User: A tyrosine in a target loop offers both its ring and its backbone to a 63-residue minibinder. The target is a bacterial ATP-dependent RNA helicase HrpB C-terminal domain-containing protein.

Target sequence: MCEVLWGMLSYGQQQEVRSIAPSHITVPAGSEIRLEYRLGTEAPVLRVRLQECFGLADTPAVDRGRRPVLMELLSPGFKPVQLTSDLRSFWSGTYFEVRKELRRRYPKHSWPENPLEAEAVRGVQKRR

Starting binder: DERDESEANMFIFMIWTIADDNGIKKSELAKMVLDILKEYGDELSPAMKRRLRKFLKEILRDQ

Co-folded model of the target and the binder:
Amino acid sequence: MCEVLWGMLSYGQQQEVRSIAPSHITVPAGSEIRLEYRLGTEAPVLRVRLQECFGLADTPAVDRGRRPVLMELLSPGFKPVQLTSDLRSFWSGTYFEVRKELRRRYPKHSWPENPLEAEAVRGVQKRR
Amino acid sequence: DERDESEANMFIFMIWTIADDNGIKKSELAKMVLDILKEYGDELSPAMKRRLRKFLKEILRDQ
């Protein structure tokens, strides 16, 4: 474990490290999701269900906002649906293709036509 | 175990980012990594040691 190295940092240094290499990201549904850092200096991966990201316009970023994460967007059953580092582009295009299949497979979940104005949820569609 | 590897990768990401931001030369970065392994090797997890050694090889190859 890196606790020895972490403990050598001052509080100010710890805050700087967290802004460069955060361990978690909170998504609109409220989930605090651990980032998966990979080999090399590649952007970390954020594995999150698509419905938990409604309302999130832009890809979360590390390195003080300079480095977008690689998002692995998942189905309600935690199956991979889409990889993207450009969430804004995804919402404007590919989301609508993915939506057709998700509505068929998960009809009790909400798959809004305007995901940026929708409420992010962890579960099935709340009643209207 | 996978968590240990992710934490090691996070540390490498941090080191690389700070070094790049501060214009630290590859040779200097390699020495820093060697010093970490030398001074703290007995306290580092196997995953961290493997990742640091791999990082050192990557740095030296890019010279």

How do they meet?

Advisor: Every structure and effect on binding here is predicted, with nothing measured. That tyrosine is Y37. On binder helix 1, S6 and N9 hydrogen-bond to its backbone, while M10 and F13 rest against it. Farther along, the helix meets the target's nonpolar V17 and I20 and charged D63, R64 and R66.

User: Is binding gained or reduced with L44Q/S45K/R51Y?

Advisor: Reduced, by prediction. Beforehand, binder loop residue L44 lies against target L5, while S45 grazes target M1 and R51, on helix 3, grazes target L39 and G40. Glutamine may weaken a greasy contact, but the variant has no reliable placement to inspect.

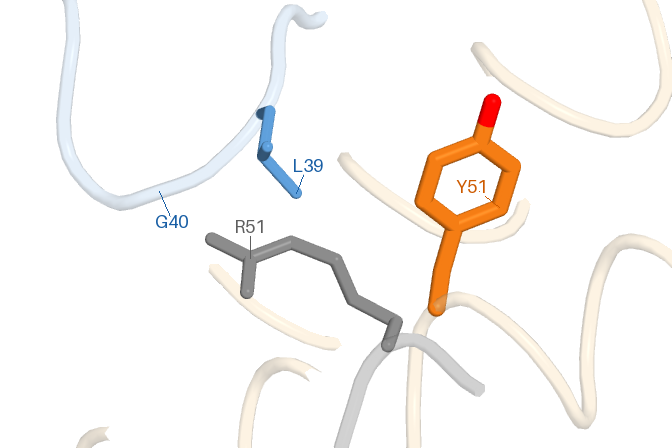
R51Y beside target L39 and G40, with the old side chain gray, the new one orange and target residues blue. In every panel, a dashed line is a polar contact in that particular model; some don't hold up in repeat predictions, and the text doesn't count them.

User: Does R3A/S6W/M10S make a better or a worse binder?

Advisor: A worse one, as modelled. Alanine removes a positive charge near target R34, but the side chains meeting target Y37 and S23 change too. With the docking uncertain, no single mutation can be blamed.

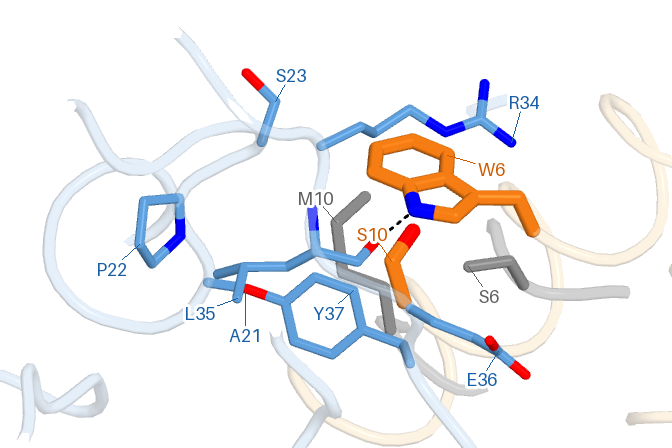
S6W and M10S near target S23, L35 and Y37.

User: Would swapping the running best for E7M/M14Q/T17L/L44W improve our hit?

Advisor: No, a predicted setback. The original residues touch target M1, V17, I20 and L5, respectively. No dependable arrangement emerges, though polar glutamine plausibly suits the valine less than methionine does.

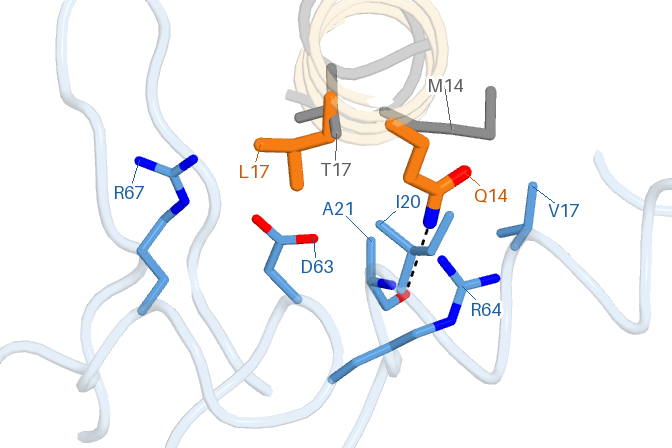
M14Q and T17L near target V17 and I20.

User: Do we gain or lose binding with E7N/N9H/L44I/R51Y?

Advisor: Predicted binding falls, so the starting design stays. Binder N9 bonds to the backbone of target Y37, and histidine may not reproduce that geometry. The new contacts are unresolved, leaving the cause open.

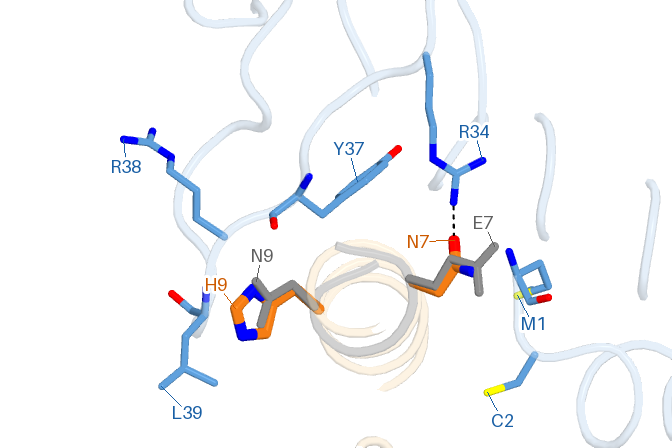
N9H and E7N near target M1, Y37 and R38.

User: Is the binder better or worse with S6N/N22R/R51A?

Advisor: Better, by prediction, and this becomes the running best. Where serine bonds only to target Y37, asparagine reaches the backbones of both L35 and Y37, as its amide can donate and accept hydrogen bonds. Binder R22 has no stable partner, and A51 just brushes target L39. Binder F13 adds target P44, while contacts with target V4, L5 and M8 drop away. The extra bond may explain the gain, but it is not isolated.

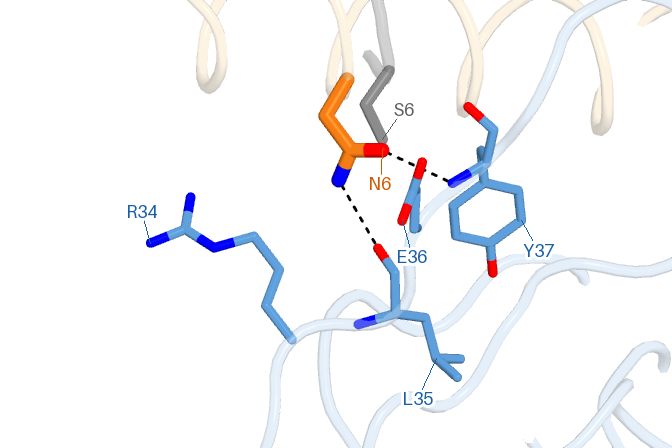
S6N beside target L35 and Y37.

User: Would adding E43M improve the running best?

Advisor: No, the modelled change is lateral and is not kept. Neither side chain at this helix 2 position holds on to the target, although binder T17 picks up target D63.

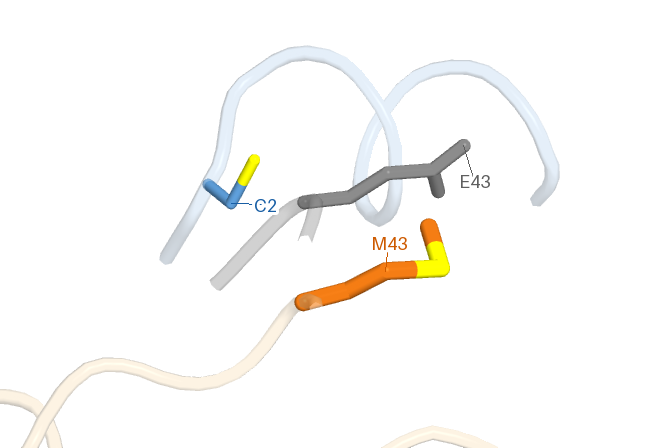
E43M with target C2.

User: Is binding gained or reduced with R3K/F11Y/F13L/K54E?

Advisor: Greatly reduced, in the prediction, with no trustworthy docking. In the running best, binder F13 nestles among target Y37, P44 and V62, while F11 meets target M1 and K54 meets target L39. Leucine may underfill the space around position 13, though four mutations blur the cause.

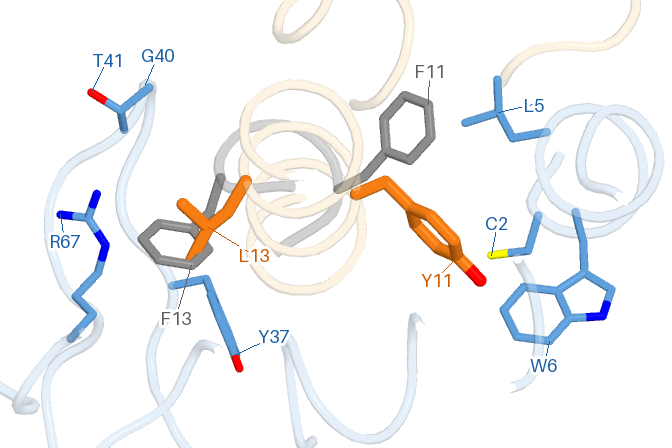
F13L and F11Y near target L5, Y37 and T41.

User: Does F13H alone give a better or a worse binder?

Advisor: A worse one, as computed. Histidine keeps target Y37 and hydrogen-bonds to target D63, but lets go of P44 and V62. The polar bond apparently cannot repay the lost hydrophobic packing.

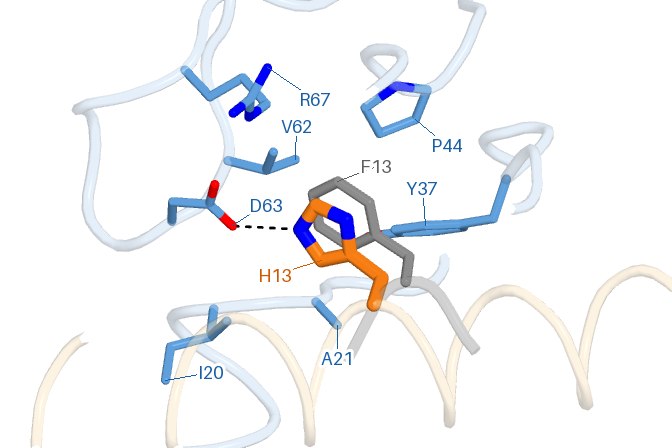
F13H among target Y37, P44, V62 and D63.

User: Would switching to R3Y/I12Q/F13L/F55L be an improvement?

Advisor: No, a large predicted setback, and the variant cannot be placed reliably. Binder I12 and F55 only skim target L39 beforehand, so changing them might instead disturb the binder's own fold. Losing the F13 ring is again a suspect.

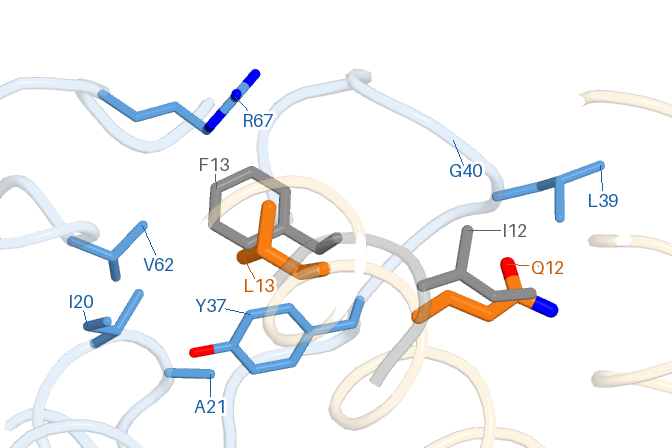
F13L and I12Q near target Y37, L39 and V62.

User: Does binding rise or fall with K54I?

Advisor: Neither; predicted binding is about unchanged, and lysine stays. Both residues lean on target L39 from helix 3, suggesting that this contact needs hydrocarbon more than charge.

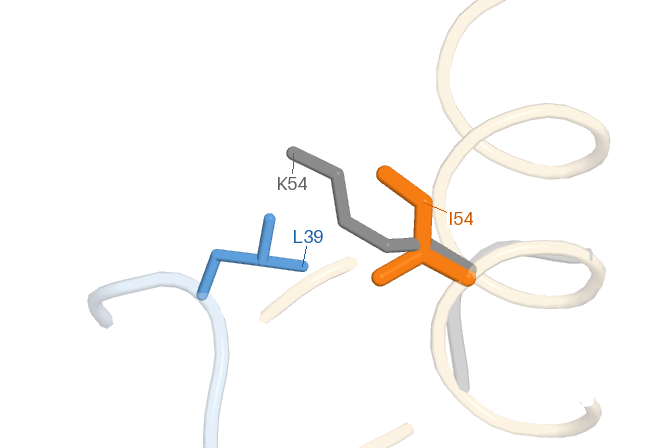
K54I beside target L39, with the old binder laid onto the new pose.

User: Does F13M turn this into a better or a worse binder?

Advisor: A far worse one, by prediction. Replacing the ring that meets target Y37, P44 and V62 is enough to leave no convincing bound arrangement. Methionine is hydrophobic too, so phenylalanine's flat, rigid shape probably matters.

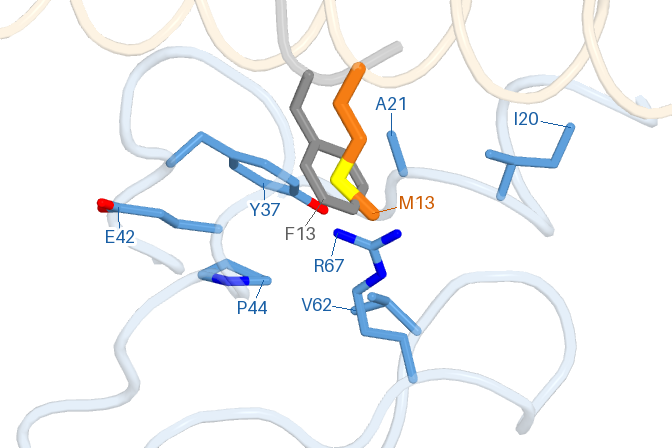
F13M among target Y37, P44 and V62.

User: Would R3K/N6Q/F13Y/L44N improve on the running best?

Advisor: No, a severe setback is predicted, with the new contacts uncertain. Glutamine may overshoot the backbone of target L35 and Y37, and tyrosine may push a hydroxyl into nonpolar surroundings. Neither idea is tested separately.

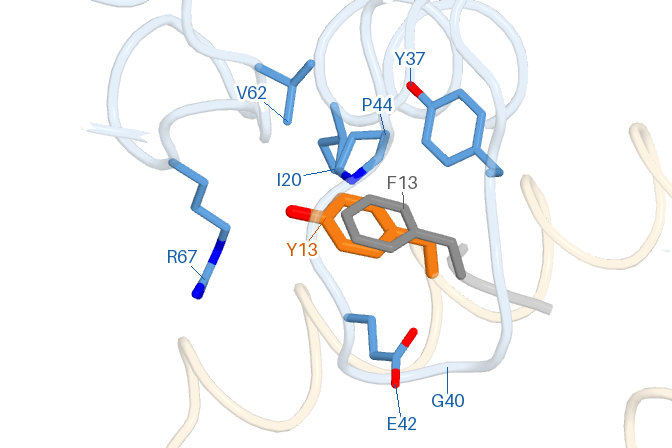
F13Y near target Y37, P44 and V62.

User: Is binding gained or reduced with N6W/F11L/I18L?

Advisor: Reduced, as modelled. Tryptophan spreads over target S23, R34 and Y37 and keeps the backbone bond to L35, but loses the one to Y37. Binder position 11 shifts from target M1 to C2, and position 18 from target I20 to V17. Binder M10 also loses target S23. Added bulk may be a poor substitute for paired hydrogen bonds.

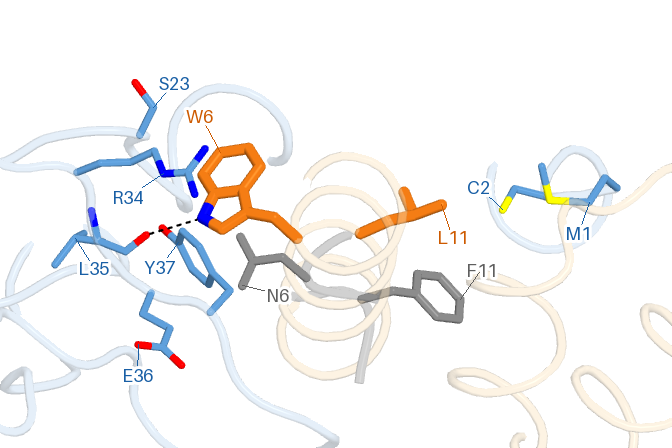
N6W and F11L near target C2, S23, L35 and Y37.

User: Is the T17R variant a better or a worse binder?

Advisor: A better one, by prediction, and the new running best. Like threonine, arginine touches target I20 from helix 1, but it also forms a salt bridge with target D63 and lies against R67. Binder W16 gains target E42. The bridge seems to outweigh any repulsion between the arginines.

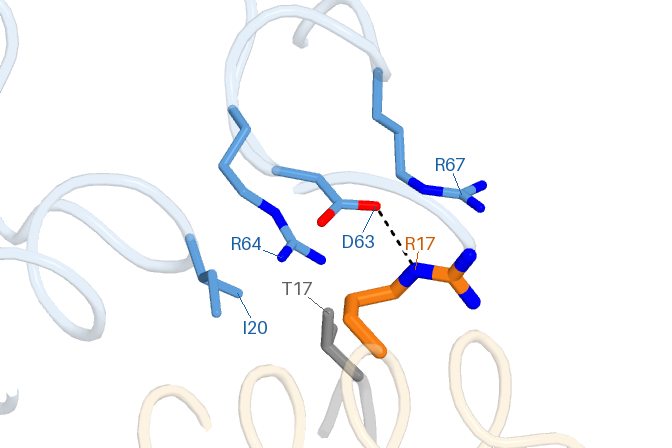
T17R beside target I20, D63 and R67.

User: Would moving to I12A/R17I/I18L/K54V improve our hit?

Advisor: No, a computed setback. Isoleucine still touches target I20 and D63 but cannot form the salt bridge, and alanine nearly loses target L39. Binder L18 adds target E16, and V54 keeps target L39. The missing bridge is a plausible cost, even though another appears between binder R22 and target E16.

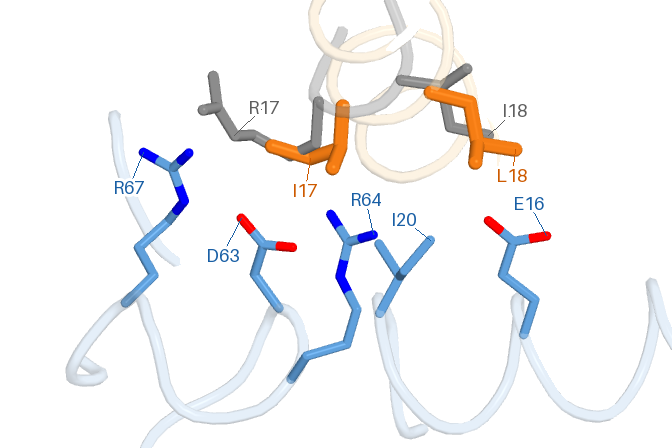
R17I and I18L near target E16, I20 and D63.

User: Do we gain or lose binding with R17H/D21N/K54V?

Advisor: Predicted binding drops sharply. Histidine trades the salt bridge to target D63 for a hydrogen bond. Binder position 21 gives up bridges to target R64 and R66 for hydrogen bonds to D63 and R66, and V54 drifts off target L39. Shedding several charge pairs together may be the problem.

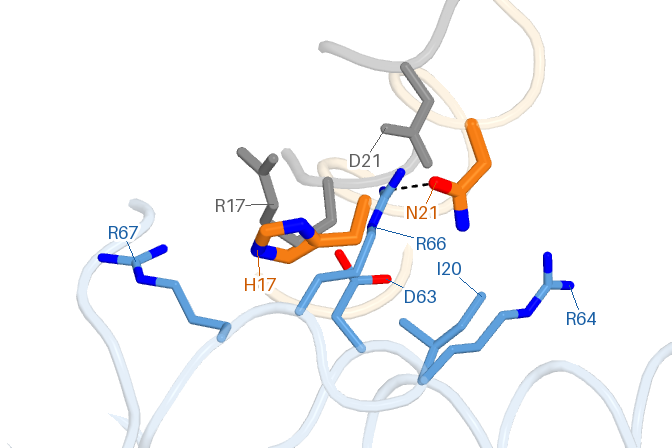
R17H and D21N near target D63, R64 and R66.

User: Does M14F/W16Y/D21N/K54V make a better or a worse binder?

Advisor: A better one, as modelled, and all four mutations carry forward. Where methionine meets only target V17, phenylalanine covers L9, E16, V17 and I20, a largely nonpolar patch suited to a broad ring. Binder position 16 moves from target E42 and R67 to T41, and V54 holds target L39. Binder N21 loses aspartate's salt bridges but replaces a like-charge encounter with target D63 by a hydrogen bond. D21N and K54V also occur in the previous variant, so they seem tolerable in this company, with R17 retained. No mutation earns the credit alone.

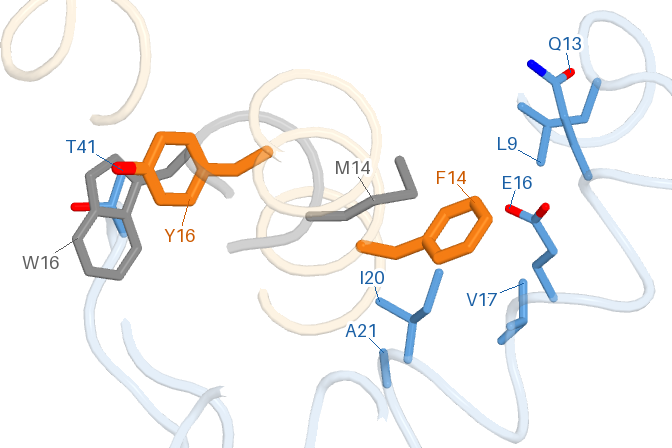
M14F and W16Y near target L9, V17, I20 and T41.

User: Would swapping the running best for its M10F variant help?

Advisor: No, a large predicted setback. The ring keeps target Y37 but leaves S23 for V17 and A21, while binder F14 loses target E16. The contacts hardly explain so large a drop, though two rings a helical turn apart may crowd each other.

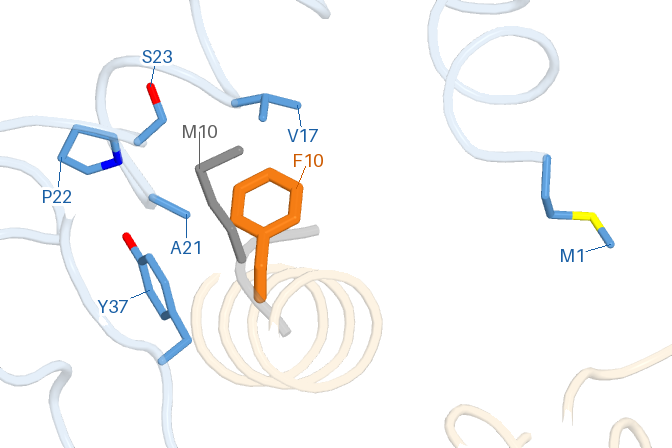
M10F among target V17, A21, S23 and Y37.

User: Is binding gained or reduced with E58S?

Advisor: Reduced, by prediction. From helix 3, glutamate rests on target G40 and hydrogen-bonds to both the backbone and side chain of T41. Serine, presumably too short, makes no lasting contact, and binder Y16 and F55 lose target T41 as well.

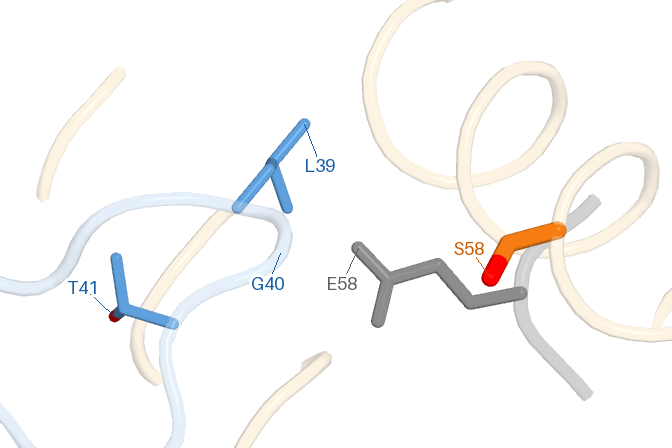
E58S near target G40 and T41.

User: Which design comes out best overall?

Advisor: The one carrying S6N/M14F/W16Y/T17R/D21N/N22R/R51A/K54V. It is predicted to be far better than the start, with a confidently modelled interface.

Final binder: DERDENEANMFIFFIYRIADNRGIKKSELAKMVLDILKEYGDELSPAMKRALRVFLKEILRDQ

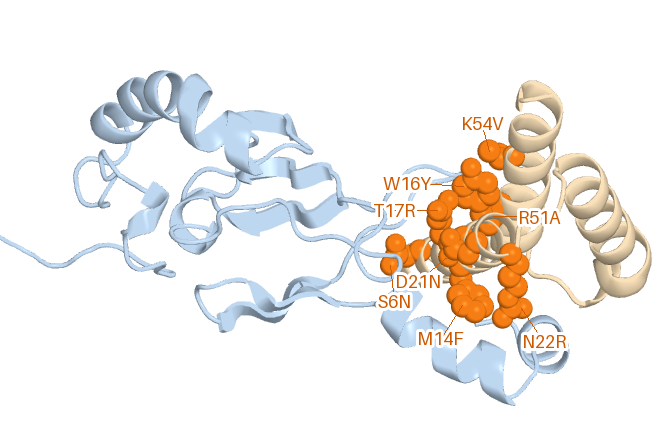
The whole final complex, with the target pale blue, the binder pale orange and side chains that differ from the start as orange spheres.

User: What does this target want from a binder?

Advisor: The predictions favor an interface carried mainly by helix 1. Short amides at binder positions 6 and 9 bond to the target backbone around Y37, with flexible methionine at 10 alongside. Phenylalanine at 13 fits against target Y37, P44 and V62, and another at 14 covers the patch around target V17 and I20. Arginine at 17 pairs with target D63. On helix 3, glutamate at 58 reaches target T41, while position 54 accepts several side chains against target L39. Single mutations support the choices at 10, 13, 17 and 58; those at 6, 9 and 14 rest on contacts and combined mutations.

The predictions disfavor a polar or flexible replacement for binder F13, phenylalanine at 10, giving up the salt bridge at 17, and shortening E58 to serine.